The binder covers a mostly helical patch on a transposase IS200-like domain-containing protein from the Patescibacteria group. Two target helices supply a mix of greasy, aromatic and charged side chains, with short strands and loops along the edge. All the structures and binding outcomes here are computed, and none has been checked by experiment.

The target: MSDNLPDRRSIRLPDFDYSSANWYYVTICVQDRICLLGKIVQGQMYQLPFGHLVNAFITSIPQHYPGVDIDTFQIMPNHVHAIIMMNICGRTRGSAPTLGTMVQRFKTKTTHDYMEGITIYGWKQFNKKLWQRDYYEHIVRDENDLNRIREYIQNNPVNWKKDKLHRL

Our first baseline, an 84-residue helical minibinder: MKISKITDEDIEKEAEKLRAAMRASGYSKKEIKEAERFYRGVKEIYKILEELGLADKFTLSQAFYLGFLAQLGKLEKVKAYLAR

Here is the predicted structure of the unmutated complex.
């Protein structure tokens, strides 16, 4: 039972080793749950071409956003889960990215890439926007919470048919 | 984190997995052929990465992205990505 759902404000939780970062669990969903990123077959995730582009963006985040790292992530057919570590090297003076800004840049860049894929590969068009406007955010509370989330993410492909976001 | 060296076999295995998944999902032969164009881009980039000694510096998906950029003709972005 989840009884301490985080608000969207970052509140650093006590006694977990946060000495290097603030830790966030995020879920970013494709609009209308359309399975643009891949397909689960026998509990295994197979990435469609756009899924690889999304994967590459996330993997490259530490190189593009100083002070941000990725603990783990999972591409699902219509959404992405990630555990993101913010503020690893401290904030830069006055203009450090927030989690929300980083998510916005993810959506903007991957949407642009998808549109290029429409042009050169004939990918399915989308109506108005590719990603849902909001995203789910959970501030990681302690080591037990972190381990629970890691296990959830790791088991997502096997549990896809039971997923709240499941769509054929 | 250490990245495993990308091999030609890794690329072929990924391409076959995608073809199988697309057929199981009811994609048309045309749609599958368009996905093959995407995979051809990564095979070309793999050759370049191997020649430059960089095949262990990028994940498979990053190599796919480089192939995508190359097919768009965005060579300056390819160079920037390789420079990291």
């Amino acid at each position: 039972m989840s009884d301490n759902l985080p608000d969207r404000r970052s509140i650093r939780l006590p006694d977990f080793d946060y000495s290097s970062a603030n830790w966030y669990y995020v879920t970013i969903c494709v609009q209308d749950r359309i399975c643009l990123l891949g397909k689960i077959v026998q509990g295994q995730m197979y990435q469609l071409p756009f899924g690889h582009l999304v994967n590459a963006f996330i993997t490259s985040i530490p190189q593009h956003y100083p002070g941000v790292d990725i603990d783990t992530f999972q591409i699902m057919p219509n959404h992405v889960h990630a555990i993101i570590m913010m503020n690893i090297c401290g904030r830069t003076r006055g203009s450090a990215p927030t989690l929300g800004t980083m998510v916005q840049r993810f959506k903007t860049k991957t949407t642009h890439d998808y549109m290029e894929g429409i042009t050169i590969y004939g990918w399915k068009q989308f109506n108005k926007k590719l990603w849902q406007r909001d995203y789910y955010e959970h501030i990681v509370r302690d080591e037990n919470d972190l381990n629970r989330i890691r296990e959830y993410i790791q088991n997502n492909p096997v549990n896809w048919k039971k997923d709240k976001l499941h769509r054929l | 984190m250490k990245i495993s060296k990308i091999t030609d076999e890794d690329i072929e295995k990924e391409a076959e997995k995608l073809r199988a998944a697309m057929r199981a999902s009811g994609y048309s032969k045309k749609e599958i052929k368009e996905a093959e164009r995407f995979y051809r881009g990564v095979k070309e980039i793999y050759k370049i990465l191997e020649e430059l000694g960089l095949a262990d510096k990028f994940t498979l998906s990053q190599a796919f992205y480089l192939g995508f950029l190359a097919q768009l003709g965005k060579l300056e972005k390819v160079k920037a990505y390789l420079a990291r």

Q: Say we engineer A21S and E31D into the binder. Ala21, in helix 1, rests on target Tyr46, and Glu31, in helix 2, grazes target Lys124. Gain, loss, or no real change in binding?

A: A predicted loss. The binder shifts, and although Asp31 forms a salt bridge with target Lys39, Ser21 leaves Tyr46 and binder Glu14 loses target His52. The new charge pair apparently cannot make up the difference.

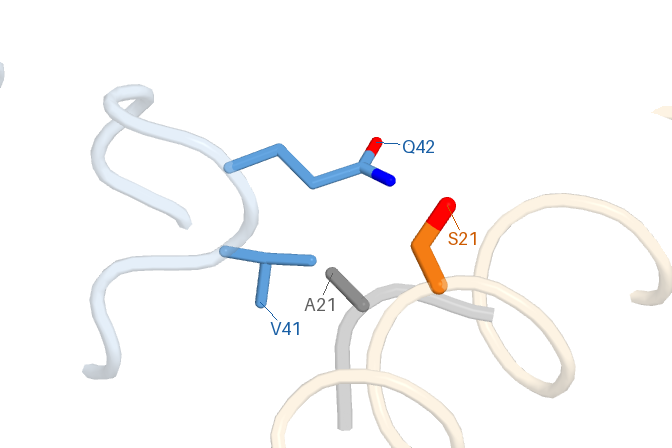
A21S near target Val41 and Gln42, with the old binder laid onto the new pose, the old side chain gray, the new one orange and target residues blue. Dashes in these pictures mark polar contacts in a single prediction; the description keeps to bonds found in a majority of the models.

Q: Phe38, in helix 2, touches target Pro49, His52, Leu53 and Tyr121. Phe68, in helix 3, lies against target Leu53, Asp113, Glu116, Ile120 and Tyr121. Do F38A and F68H together raise binding?

A: They don't; they lower it in the prediction. Ala38 reaches only Pro49, while His68 hydrogen-bonds to Glu116 and Tyr121 but gives up Asp113 and Ile120. Removing two phenyl rings at once may leave too little hydrophobic contact.

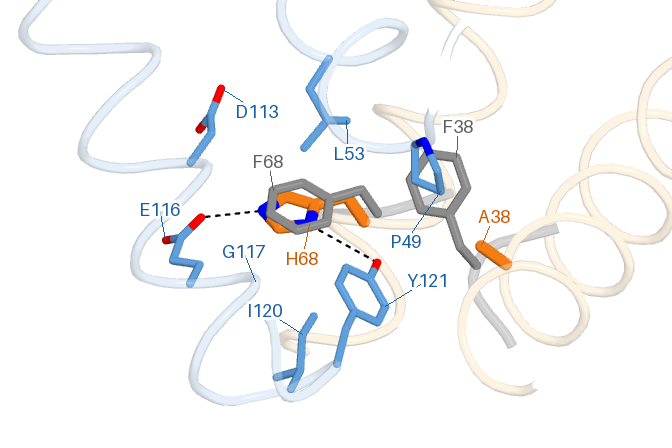
F68H and F38A among target Pro49, Leu53, Glu116, Ile120 and Tyr121.

Q: Arg37, in helix 2, hydrogen-bonds to the backbone of target Ile120 and leans on Tyr121. Tyr65, in helix 3, covers target Leu53 and Ala56 and hydrogen-bonds to Lys109. Is R37S with Y65P an upgrade?

A: No, a large predicted downgrade, with no reliable placement for the binder. Proline disrupts helices, making it the likelier culprit, though the mutations are not tested separately.

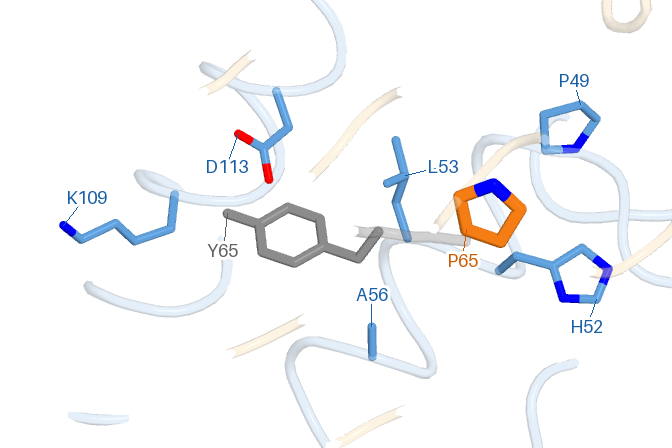
Y65P with target Leu53, Ala56, Lys109 and their neighbors.

Q: Gln62, in helix 3, touches target Ala56 and Thr59 and hydrogen-bonds to Ser60. The binder's terminal Arg84 meets target Gln63. With Q62E and R84L, do we see gain, loss or no real change?

A: A computed loss. Glu62 keeps only Thr59, Leu84 finds no lasting partner, and binder Tyr81 also loses its bond to target Ser60. This polar edge probably suits the original hydrogen-bond donors better.

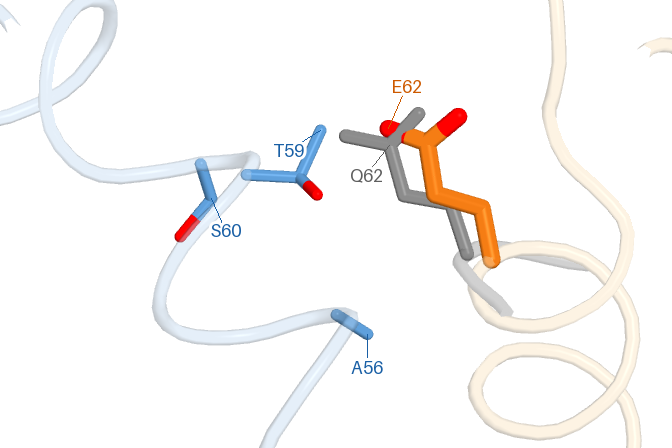
Q62E beside target Ala56, Thr59 and Ser60.

Q: In helix 1, Glu14 hydrogen-bonds to target His52 and Ala24 skims target Lys39. Do E14Y and A24F raise binding?

A: They don't; predicted binding falls. Tyr14 preserves the bond and Phe24 reaches target Val41, but binder Leu18 comes off target Leu48. The extra bulk may disturb how the helix sits.

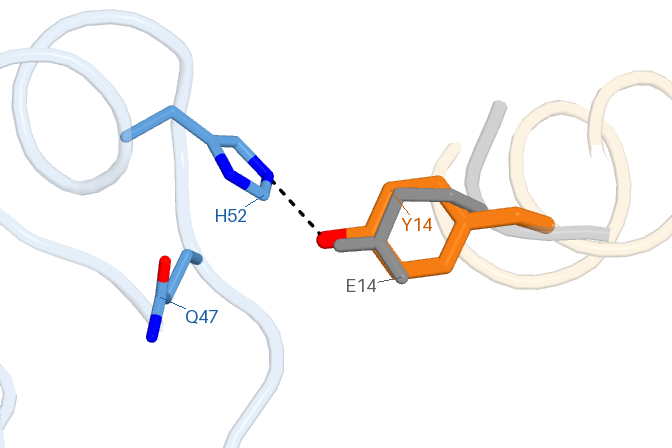
E14Y next to target Gln47 and His52.

Q: Ser61, in helix 3, hydrogen-bonds to target Gln47 and His52 and nestles against Asn55 and Ala56. Is S61N an upgrade?

A: No, it is modelled as a steep downgrade. Asn61 holds His52 and Asn55 but loses Gln47 and Ala56, and binder Glu14 and Gln62 each lose a hydrogen bond. The spot seems too tight for a longer side chain.

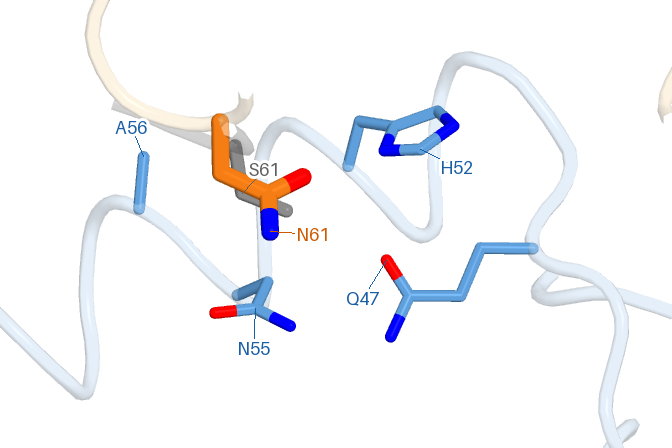
S61N amid target Gln47, His52, Asn55 and Ala56.

Q: Say we introduce Y27S and E34A. Tyr27, in a binder loop, lies on target Leu48, and Glu34, in helix 2, on target Tyr121. Gain, loss, or no real change?

A: A predicted gain, and both mutations enter the baseline. Ser27 only brushes target Lys39, while Ala34 still meets Tyr121. Binder Ala35 now reaches target Pro49, and Arg37 adds a hydrogen bond to the Tyr121 backbone. Smaller side chains may let helix 2 settle closer, but neither can take the credit alone.

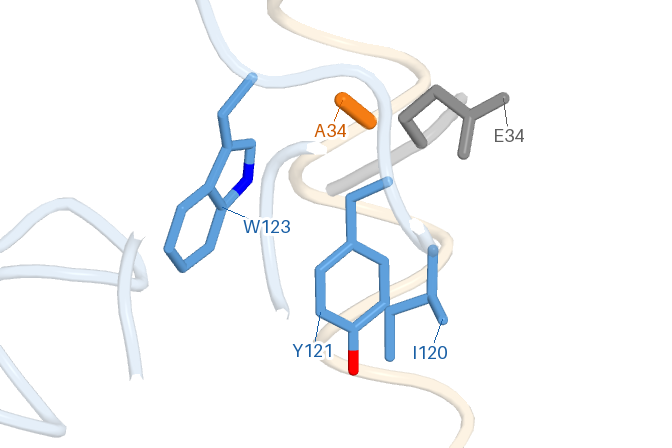
E34A by target Ile120, Tyr121 and Trp123.

Q: Gln71, in helix 3, sits against target Tyr121 and hydrogen-bonds to it. Does Q71M raise binding?

A: It doesn't; it lowers the computed binding. Met71 hardly reaches target Ile120 or Tyr121, and binder Gln62 and Tyr81 lose their bonds to target Ser60. A long nonpolar chain may fit poorly here and nudge the wider interface.

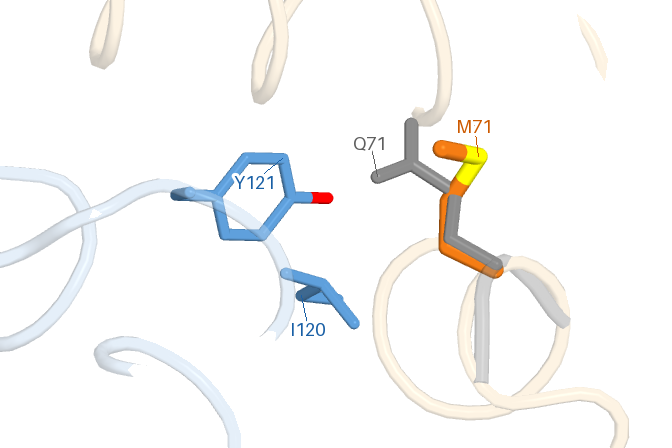
Q71M near target Ile120 and Tyr121.

Q: Met1, at the binder's tip, touches target Thr59, and Ala21 rests on target Tyr46. Is M1V with A21Y an upgrade?

A: No, a predicted downgrade. Val1 makes no consistent contact, Tyr21 leaves Tyr46 to graze target Lys39, and the recently gained contacts of binder Ala35 and Arg37 disappear. Alanine may fit Tyr46 better than serine or tyrosine, though both were tried with a second mutation.

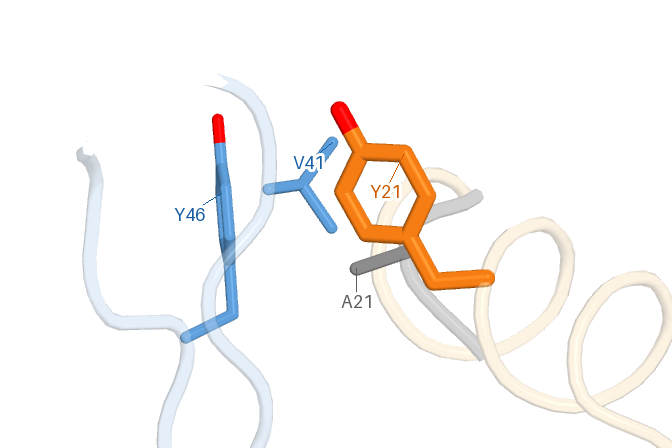
A21Y alongside target Val41 and Tyr46.

Q: Say we make A34Q and F38K in helix 2, where Ala34 meets target Tyr121 and Phe38 spans target Pro49, His52, Leu53 and Tyr121. Gain, loss, or no real change?

A: A large predicted loss. Gln34 scarcely touches Tyr121, Lys38 keeps only that ring, and binder Arg37 lets go of it. Placing a charge in this largely hydrophobic patch is probably costly, and the longer residue at 34 may contribute.

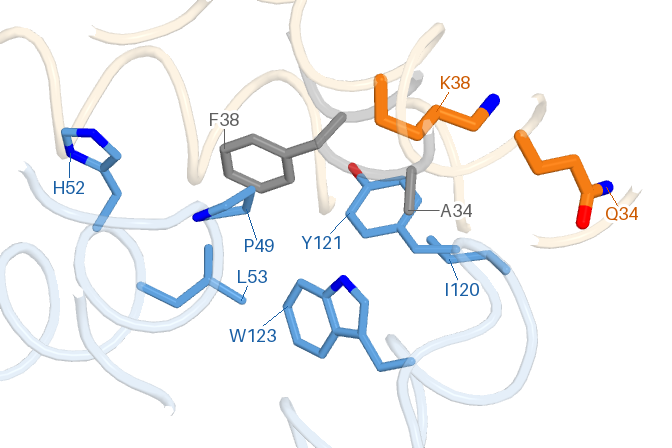
F38K and A34Q facing target Pro49, His52, Leu53 and Tyr121.

Q: Ser25, in helix 1, lies against target Lys39. Does S25T raise binding?

A: It doesn't; modelled binding is flat, so the baseline stays. Thr25 keeps the same partner, suggesting that this edge has room for a methyl group but little use for one.

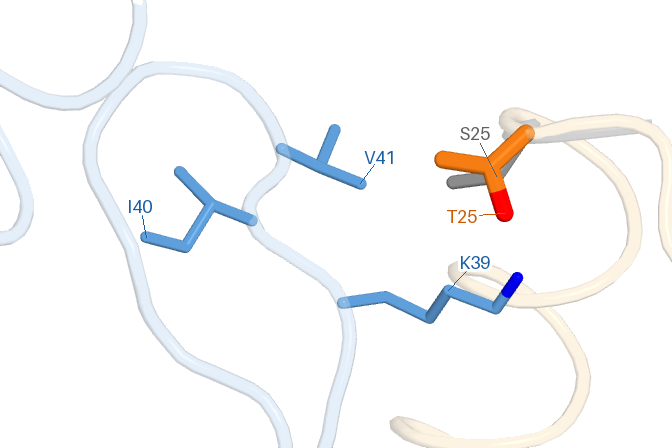
S25T beside target Lys39, Ile40 and Val41.

Q: Ala24 now touches target Val41, while Arg37 leans on target Tyr121 and bonds to the backbone there and at Ile120. Is A24S with R37E an upgrade?

A: No, more of a predicted sidegrade, and it is not kept. Ser24 eases off Val41, and Glu37 stays on Tyr121 without the backbone bonds. New hydrogen bonds, from binder Ser27 to target Lys39 and binder Arg84 to target His64, may compensate.

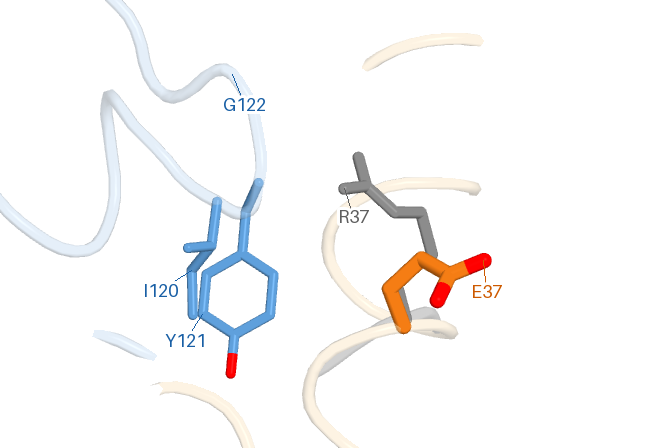
R37E near target Ile120, Tyr121 and Gly122.

Q: Say we try L18Y and R84L. Leu18, in helix 1, contacts target Leu48, and Arg84 now just skims target Gln63. Gain, loss, or no real change?

A: A computed loss. Tyr18 trades Leu48 for target Gln47, while Leu84 touches target Gln63 and His64. Giving up a leucine-to-leucine contact may be the cost, although R84L also featured in an earlier loss.

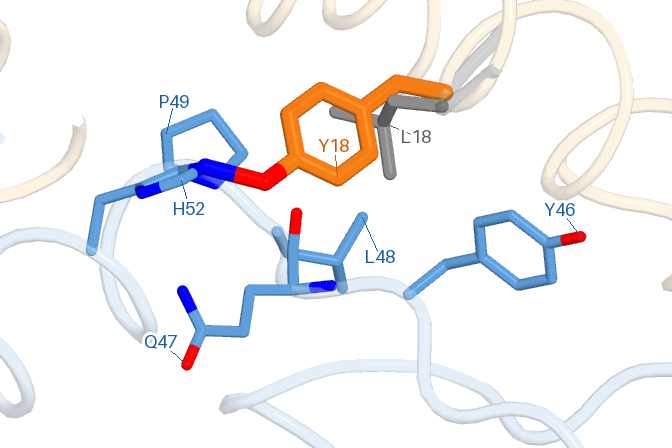
L18Y among target Tyr46, Gln47, Leu48, Pro49 and His52.

Q: Phe38 still spans target Pro49, His52, Leu53 and Tyr121. Does F38A alone raise binding?

A: It does in the prediction, and it joins the baseline. Ala38 keeps Pro49 and Tyr121. In helix 3, binder Leu60 gains target His52 and Phe64 gains Pro49, although Ser61 and Gln62 lose contacts. Removing the ring may let that helix reseat while keeping the site nonpolar, unlike lysine. The earlier loss with F38A therefore points toward F68H, though the baseline was also different then.

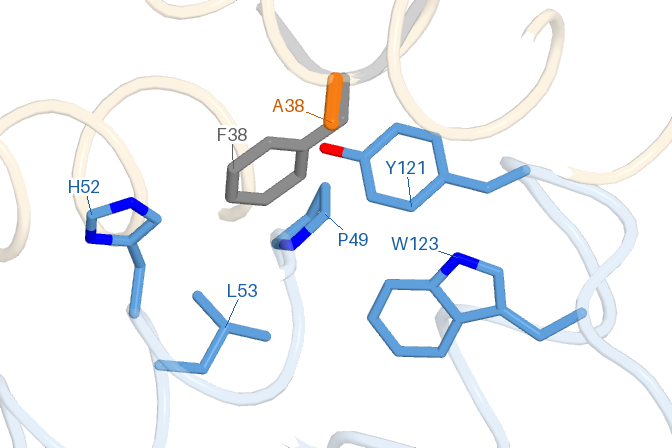
F38A with target Pro49, His52, Leu53, Tyr121 and Trp123.

Q: Lys33, in helix 2, has no regular partner on the target, and Gln71 hydrogen-bonds to target Tyr121. Is K33E with Q71A an upgrade?

A: No, a modelled sidegrade, so the baseline stands. Glu33 also makes no lasting contact, Ala71 only brushes target Ile120 and Tyr121, and binder Glu31 gains a salt bridge to target Lys124. The Gln71 bond looks dispensable here, so its absence may not explain the methionine result.

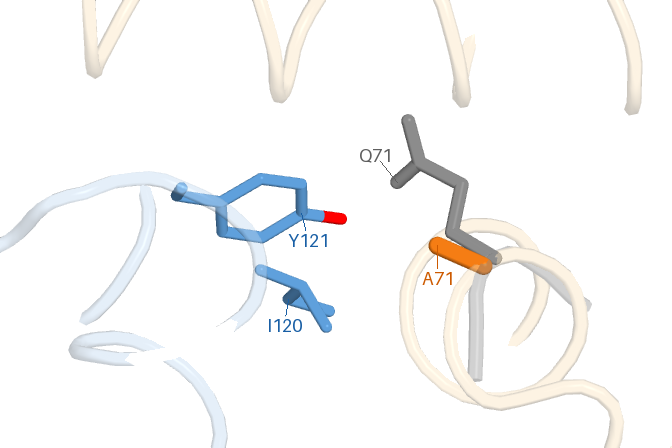
Q71A beside target Ile120 and Tyr121.

The best design carries Y27S, E34A and F38A. Its interface is confidently modelled, and it is predicted to bind far better than the start.

Its sequence: MKISKITDEDIEKEAEKLRAAMRASGSSKKEIKAAERAYRGVKEIYKILEELGLADKFTLSQAFYLGFLAQLGKLEKVKAYLAR

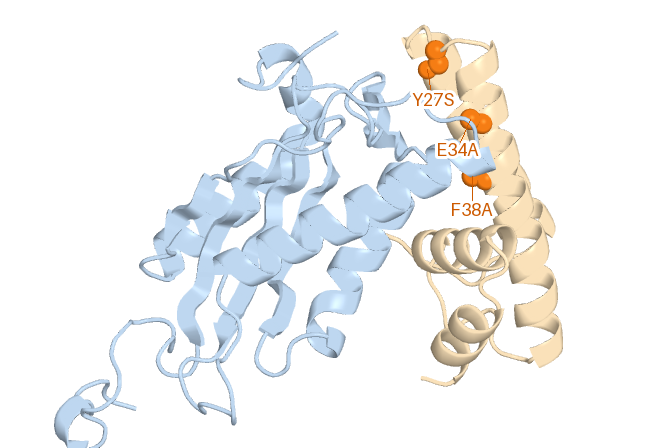
The final complex, with the target pale blue, the binder pale orange and side chains that differ from the start as orange spheres.

So what does this target want? The predictions favor a hydrophobic center on helix 3, with binder Phe68 across target Leu53, Ile120 and Tyr121, Tyr65 on Leu53, and Phe64 on Pro49 and His52. Binder position 61 does best with a small hydrogen-bonding serine beside target His52 and Asn55. On helix 2, small nonpolar residues at 34, 35 and 38 suit the surface around target Pro49 and Tyr121. On helix 1, Leu18 and Ala21 cover target Leu48 and Tyr46.

Binder positions 25, 33 and 37 appear more forgiving. The predictions argue against proline in helix 3, asparagine at 61, methionine at 71 and, less certainly, histidine at 68, lysine at 38 or added aromatic bulk along helix 1. Overall, they favor a close fit over bigger side chains.